Scientist: The target is the nucleoside-triphosphatase THEP1 from Pyrobaculum aerophilum: MTWRERAELRIGISGMPGVGKTTLVLKIAELARSRVKVCGFVTVEVREGGTRIGFDVVDLANGRRMALARVGRGEPSVGKYVVNLEACNVISEALRRECDLKIIDEIGAMEFKCKNFGEDLQTALHTSPRVIATVHRNYIDIAKKLGLEIIWLTRENWGLVFRQLLIQLGLTQ

The starting design is a 93-residue minibinder: MTNEEAEELVLAQVKELKDRKSKRRFRELFERAVKGKISFDEALLKFDEIEKENGILGGFDDDDFKEIVQGKFGRDPNRFAAILSLMEAVEKQ

In silico complex, binder last:
Amino acid sequence: MTWRERAELRIGISGMPGVGKTTLVLKIAELARSRVKVCGFVTVEVREGGTRIGFDVVDLANGRRMALARVGRGEPSVGKYVVNLEACNVISEALRRECDLKIIDEIGAMEFKCKNFGEDLQTALHTSPRVIATVHRNYIDIAKKLGLEIIWLTRENWGLVFRQLLIQLGLTQ
Amino acid sequence: MTNEEAEELVLAQVKELKDRKSKRRFRELFERAVKGKISFDEALLKFDEIEKENGILGGFDDDDFKEIVQGKFGRDPNRFAAILSLMEAVEKQ
């Protein structure tokens, strides 16, 4: 059975903050890159002098990076962060790209400030046979309606979930 | 975050809740969370319930909320007492 003949995979990884959702999907993406085309996007925090000032979005296929959110006043906002709607183009392009494994980090409040995000998520499910998303706990119902199977990640099951996903993706040696 | 940002975020959330009952539940839950009567994770899940009932999705950034509960108000009894009074005043508007 070749990689492209494996069954479709539609997984949403959710859990409490700080449980390691982003770390898990980034480790999977890193292992997969040498074997298959990986695309999608991740969000990374940005700091100045040890203080978090916001987040950038990074397109995993081409490394394009743009400010997604920064501390400030304005709209649209999530908490103390103003969302940069120009970043929505980076997210949309990443979601529409065809690839073998698509990583989405995160299905959450900042990304949903992009008016096309819901539509782009549906497109993402058709541009890759395998999708792994991180899902903020408040967006689990939305993720389920999109067709994602939710795994609730904990510190206790992190290693088992990681190993199980590697097996399902054919990334074990 | 600054002390002023933390206060603004908490009061803005209270104002966004649609009725007095919800605002009171939020304040009482916030008080229990800051005092350590419930775990932070349990508090987050209970705040999620209040927000969902009020049609609010993603009202707080989780890391900001952790800093608010455990840092800004959890370490400063005078600021904690002050914010509870302000929340109660907003609740009665």

Where does it sit?

Colleague: Mostly on target loops, with nonpolar M16, P17 and Y139 amid positively charged R52, R73, K80 and R137. Every structure and outcome here is computed, not measured. Each mutant is made from, and compared with, the best binder so far, the parent.

Scientist: Binder F60, in a loop, and I83, in helix 5, have no stable target contacts. How does F60I/I83L alter the interaction?

Colleague: The predicted interaction is greatly enhanced, making this the parent. I60 only grazes target G79, L83 makes no lasting contact, and binder D64 trades target K80 for a hydrogen bond to Y81. The loop may settle differently, but neither swap can be credited alone.

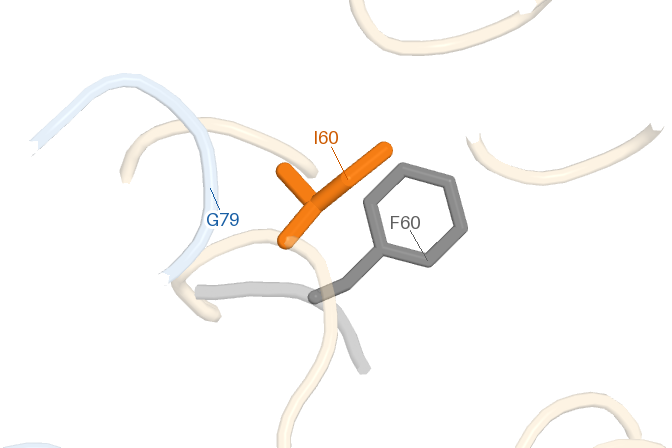
F60I beside target G79, with the old side chain gray, the new one orange and target residues blue. Dashes in these pictures mark polar contacts in a single prediction; the text goes by what most predictions agree on, which may be fewer bonds.

Scientist: Binder E8 pairs with target R73, L44 rests against target M16, P17 and R137, and G58 skims target A109 and Y139. Binder D62 meets target P17, H136 and R137. Is E8D/L44I/G58Y/D62E harmful or helpful?

Colleague: Very harmful, the prediction says. Y58 lies against target V78, G79 and A109, but D8 loses its salt bridge, I44 keeps only M16, and E62 lacks the H136 hydrogen bond. Those losses probably outweigh the added packing.

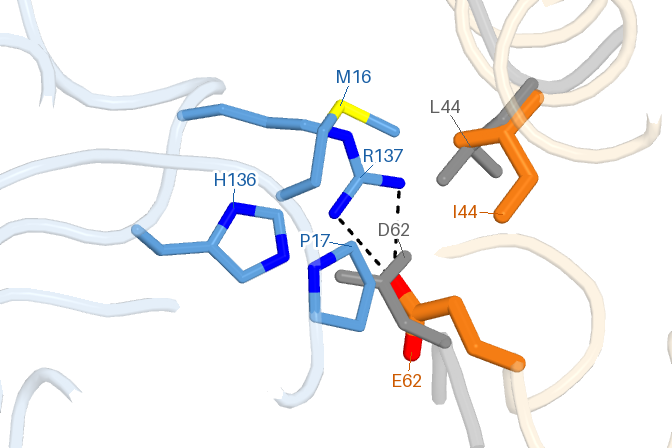
D62E and L44I with target M16, P17, H136 and R137.

Scientist: K66R/G74A/D76N/A89E changes positions from helix 4 to helix 5 that lack steady target contacts. Does it improve complementarity?

Colleague: Predicted binding improves, and this becomes the parent. No new lasting contact explains the gain.

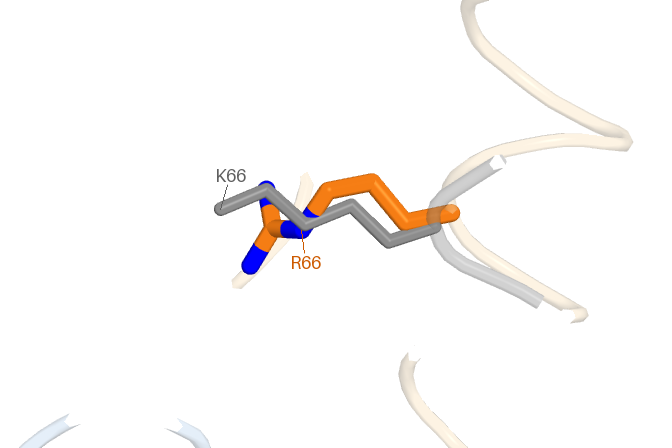
K66R, with no target residue near enough to draw.

Scientist: Binder E8, in helix 1, pairs with target R73, while M87 has no target partner. What does E8D/M87V do?

Colleague: It leaves the modelled interaction about the same, so the parent stays. The shorter aspartate loses R73, while binder E5 pairs with target K80. The R73 bridge seems dispensable or replaceable.

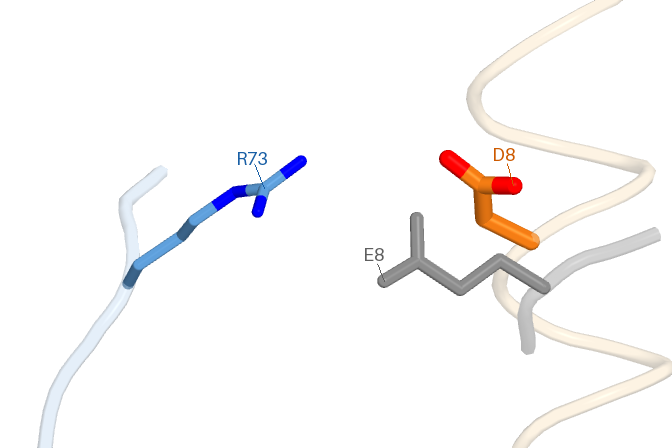
E8D with target R73.

Scientist: Binder A33, in helix 2, doesn't engage the target. Does A33L hurt or help?

Colleague: It is predicted to help slightly, and is carried forward. L33 doesn't engage it either, but binder L57 and G59 gain backbone hydrogen bonds to target Y139 and G79, respectively. Altered internal packing may position that loop.

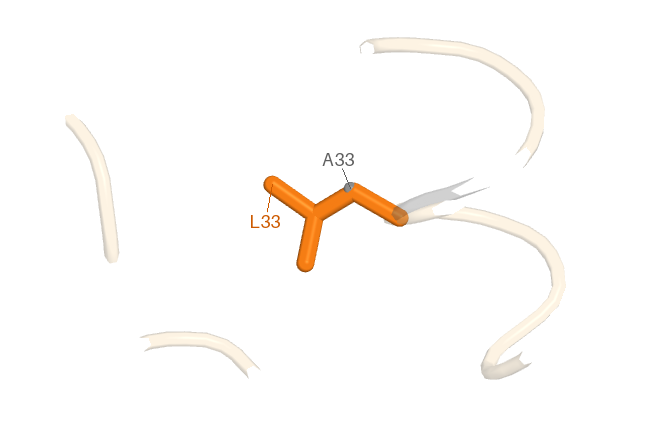
A33L, with no target residue close enough to show.

Scientist: Binder R66 brushes target P17, while N76, F80 and E89 make no regular contact. Does R66K/N76D/F80L/E89A improve the fit?

Colleague: No, predicted binding is essentially unchanged, and the parent stays. K66 loses the brush with P17. Three earlier swaps are reversed here, suggesting they matter little, unless F80L compensates.

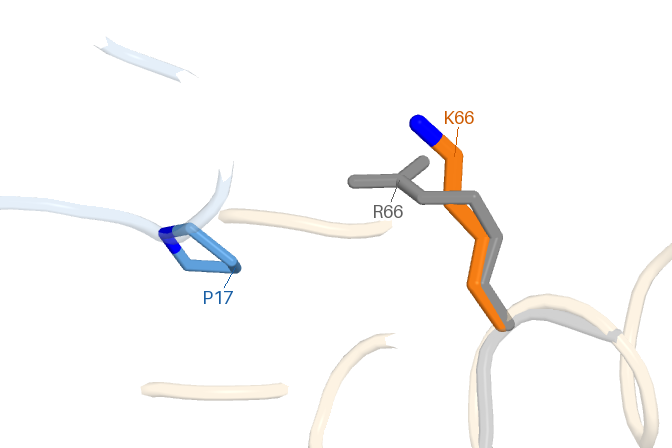
R66K with target P17.

Scientist: Binder D62, in helix 4, lies against target P17, hydrogen-bonds to H136 and forms a salt bridge with R137. How does D62W affect the interaction?

Colleague: The computed interaction is sharply diminished, and the binder can't be placed reliably. Bulky, uncharged tryptophan probably cannot replace a small carboxylate among those polar partners.

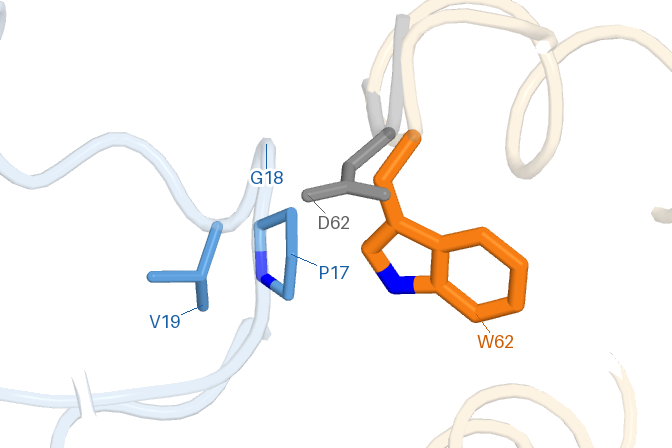
D62W with target P17, G18 and V19, the old binder laid onto the new pose.

Scientist: Is E8W, replacing the glutamate that pairs with target R73, harmful or helpful?

Colleague: Neither, by the prediction, so it isn't kept. W8 finds no stable partner, which again suggests that salt bridge contributes little.

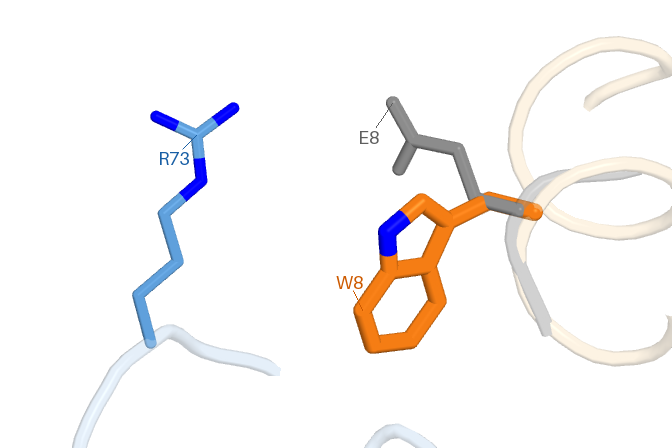
E8W with target R73.

Scientist: Binder D41 touches target M16, D62 holds target P17, H136 and R137, and A74 and E88 lack target partners. Does D41E/D62E/A74G/E88D improve complementarity?

Colleague: No, predicted binding worsens greatly, with no trustworthy pose. The longer acids may fit poorly, or glycine may loosen helix 4, but these effects can't be separated.

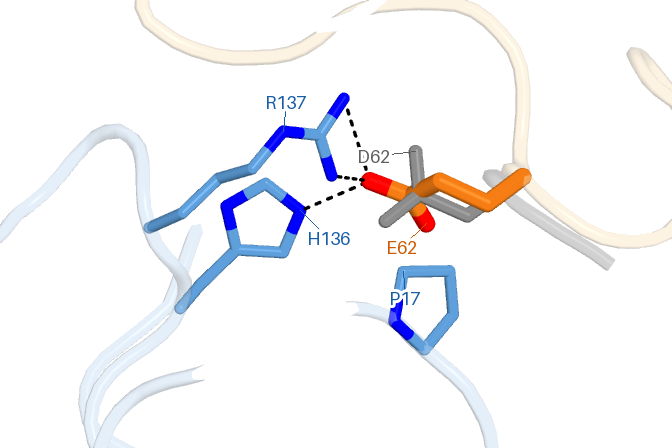
D62E with target P17, H136 and R137.

Scientist: What does D41F do, replacing the helix 3 aspartate against target M16?

Colleague: It greatly weakens the predicted interaction. F41 reaches target M16 and P17, but binder L44 loses M16, and binder L57 and G59 lose their backbone hydrogen bonds. The ring may crowd out better contacts.

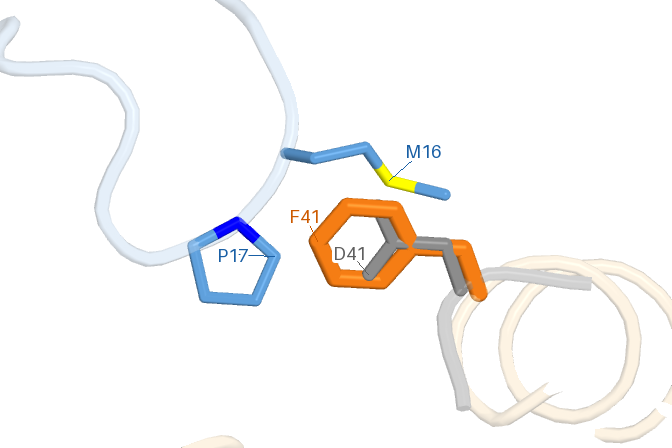
D41F with target M16 and P17.

Scientist: Binder R66, in helix 4, only skims target P17. Is R66L helpful or harmful?

Colleague: Harmful, as modelled. L66 has no steady contact, and binder G59 loses its bond to target G79. So light a touch hardly explains this; perhaps positive charge steadies the binder's nearby run of aspartates.

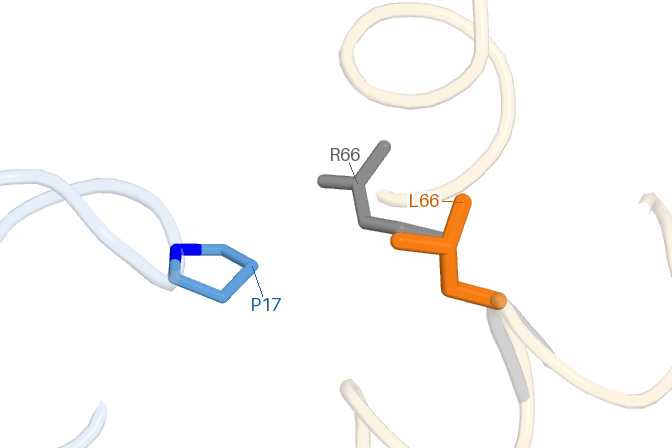
R66L with target P17.

Scientist: Binder L9 lies against target G79 and K80, L57 against target N138 and Y139, and D62 against target P17, H136 and R137. Binder S22 has no partner. Does L9E/S22Q/L57I/D62E improve the fit?

Colleague: No, computed binding is much worse, and the pose shifts. E9 loses its packing, I57 makes only glancing contacts, and E62 loses the H136 hydrogen bond. Several footholds probably weaken together.

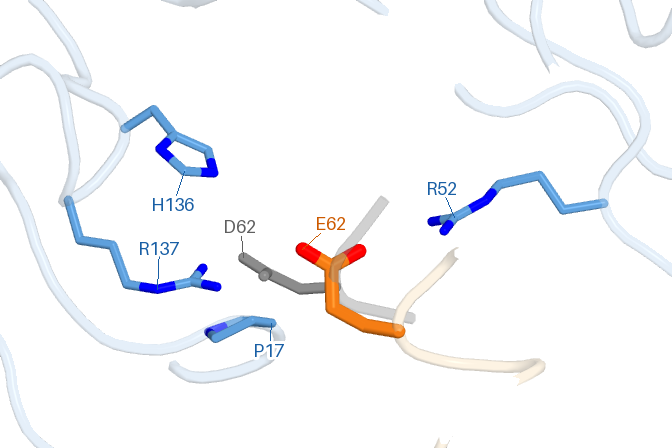
D62E with target P17, R52, H136 and R137.

Scientist: Binder D64 pairs with target R52 and hydrogen-bonds to Y81. Binder E8 and D62 have their usual partners, and R79 has none. How does E8A/D62E/D64E/R79I alter the interaction?

Colleague: It is predicted to be greatly diminished, with a pose too uncertain to read. Lengthening both aspartates could misplace their carboxylates, though no swap is isolated.

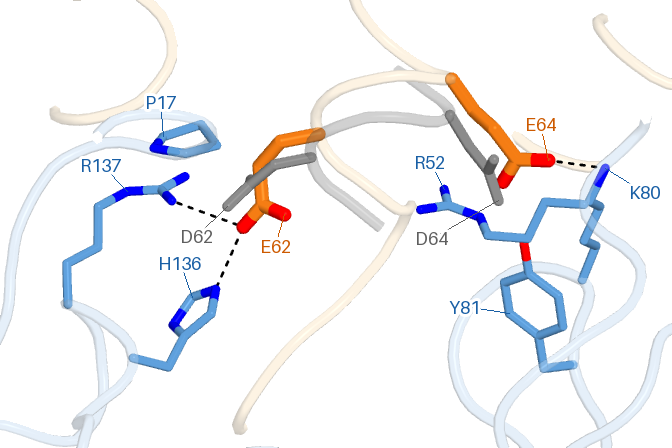
D62E and D64E with target P17, R52, K80, Y81, H136 and R137.

Scientist: Binder E8 meets target R73, D41 meets target M16, and L57 meets target N138 and Y139, while binder K15 is unpartnered. Does E8D/K15D/D41E/L57I hurt or help?

Colleague: It hurts predicted binding. D8 loses R73, E41 keeps M16 while binder L45 loses it, and I57 merely grazes target K113 and Y139. Binder K52 also loses its salt bridge to target D141, as in the other L57I mutant. Isoleucine, branching nearer the backbone, may seat the loop poorly.

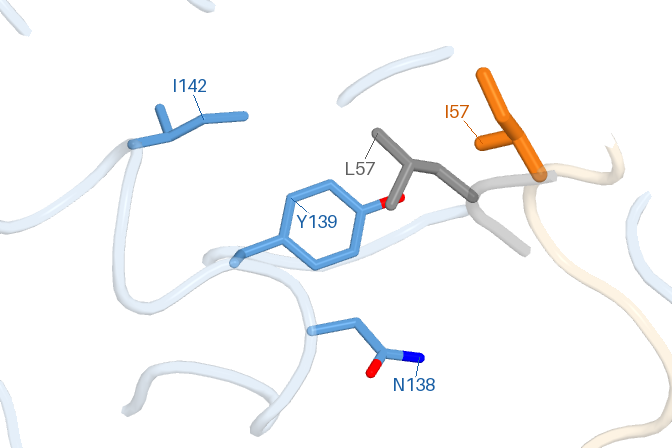
L57I with target N138, Y139 and I142.

Scientist: Binder E51, in helix 3, brushes target N138, while N3, F26 and E49 lack lasting contacts. Does N3F/F26Y/E49A/E51R improve complementarity?

Colleague: No, expected binding is about unchanged, so the parent stays. R51 brings like charge near target R137 and the loop's backbone bonds disappear, but binder D64 gains a salt bridge to target K80. These may offset each other.

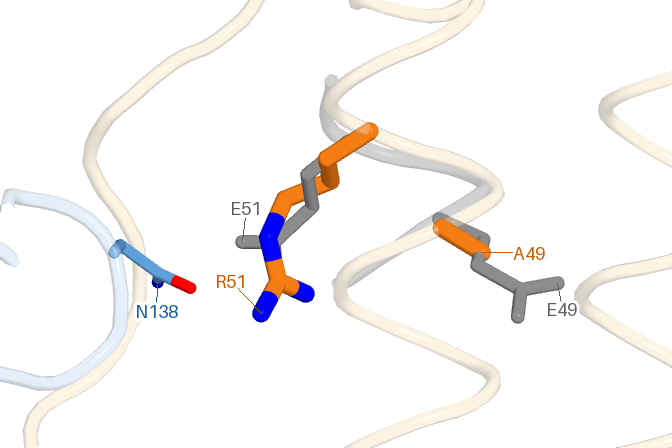
E51R and E49A with target N138.

Scientist: Binder L33 has no target partner, and R66 grazes target P17. What does L33V/R66D do?

Colleague: The modelled interaction is diminished. Neither new residue holds the target, and binder L57 and G59 lose their backbone bonds. That fits a preference for positive charge at 66, though valine may contribute.

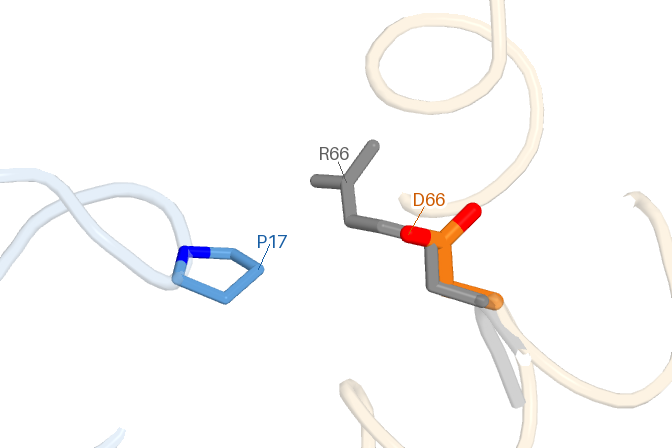
R66D with target P17.

Scientist: Binder L9, in helix 1, rests on target G79 and K80, and binder D41 on target M16. Is L9W/D41I harmful or helpful?

Colleague: Very harmful in the prediction, leaving no dependable pose. Tryptophan may be too large, or isoleucine may disturb the packing around M16.

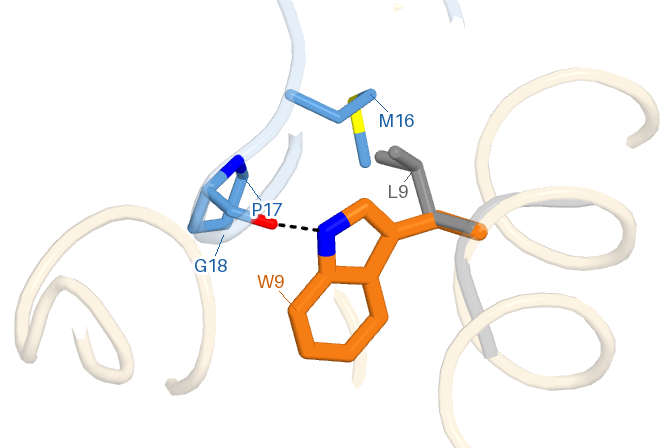
L9W with target M16, P17 and G18, the old binder laid onto the new pose.

Scientist: Does D62E alone improve the fit where aspartate meets target P17, H136 and R137?

Colleague: No, predicted binding worsens greatly. E62 keeps all three partners, so its contacts don't explain the drop. The extra methylene may strain the geometry, and this swap could account for much of the loss in every mutant carrying it.

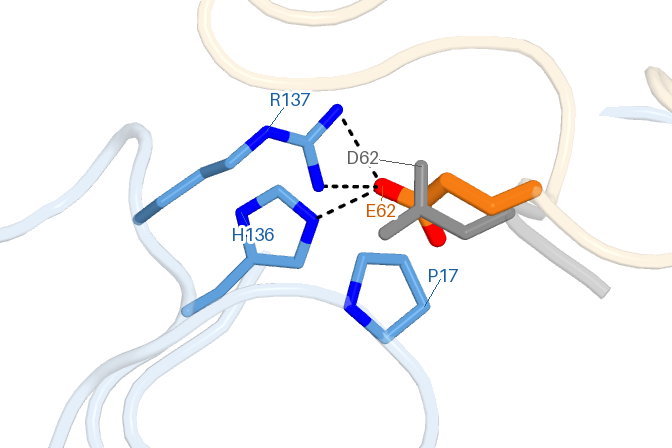
D62E with target P17, H136 and R137.

Scientist: Which design is best overall?

Colleague: The one carrying A33L/F60I/K66R/G74A/D76N/I83L/A89E, predicted to bind far better than the start, with a confidently modelled interface: MTNEEAEELVLAQVKELKDRKSKRRFRELFERLVKGKISFDEALLKFDEIEKENGILGGIDDDDFREIVQGKFARNPNRFAALLSLMEEVEKQ

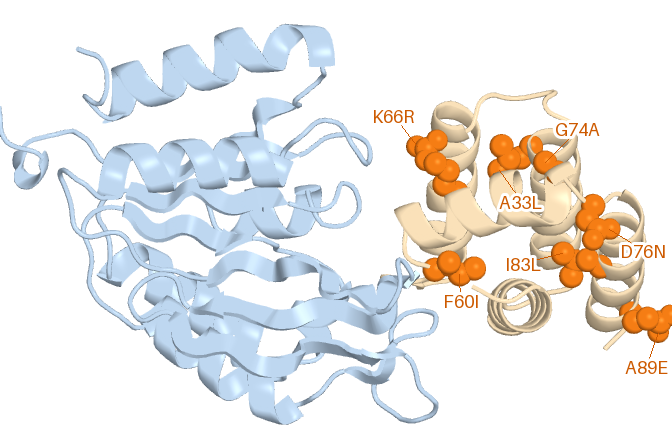
The final complex, with the target pale blue, the binder pale orange and side chains that differ from the start as orange spheres.

Scientist: What does this target want from a binder?

Colleague: The predictions favor aspartate at binder position 62, facing target H136 and R137, where even glutamate fares badly. In the best design, binder D61, D63 and D64 also surround target R52, binder D48 pairs with target R137, and binder K52 with target D141.

They also favor keeping binder L44 and L45 against target M16, binder L9 against target G79 and K80, and binder L57 against target N138 and Y139, though none of these leucines is tested alone. Binder position 41 does best with its small aspartate, 66 appears to prefer arginine or lysine, and 8 is tolerant.

They argue against enlarging 62, adding bulk at 41 or removing the positive charge at 66. Every predicted gain comes from positions without steady target contacts, which favors preserving the contact side chains and refining the structure that supports them.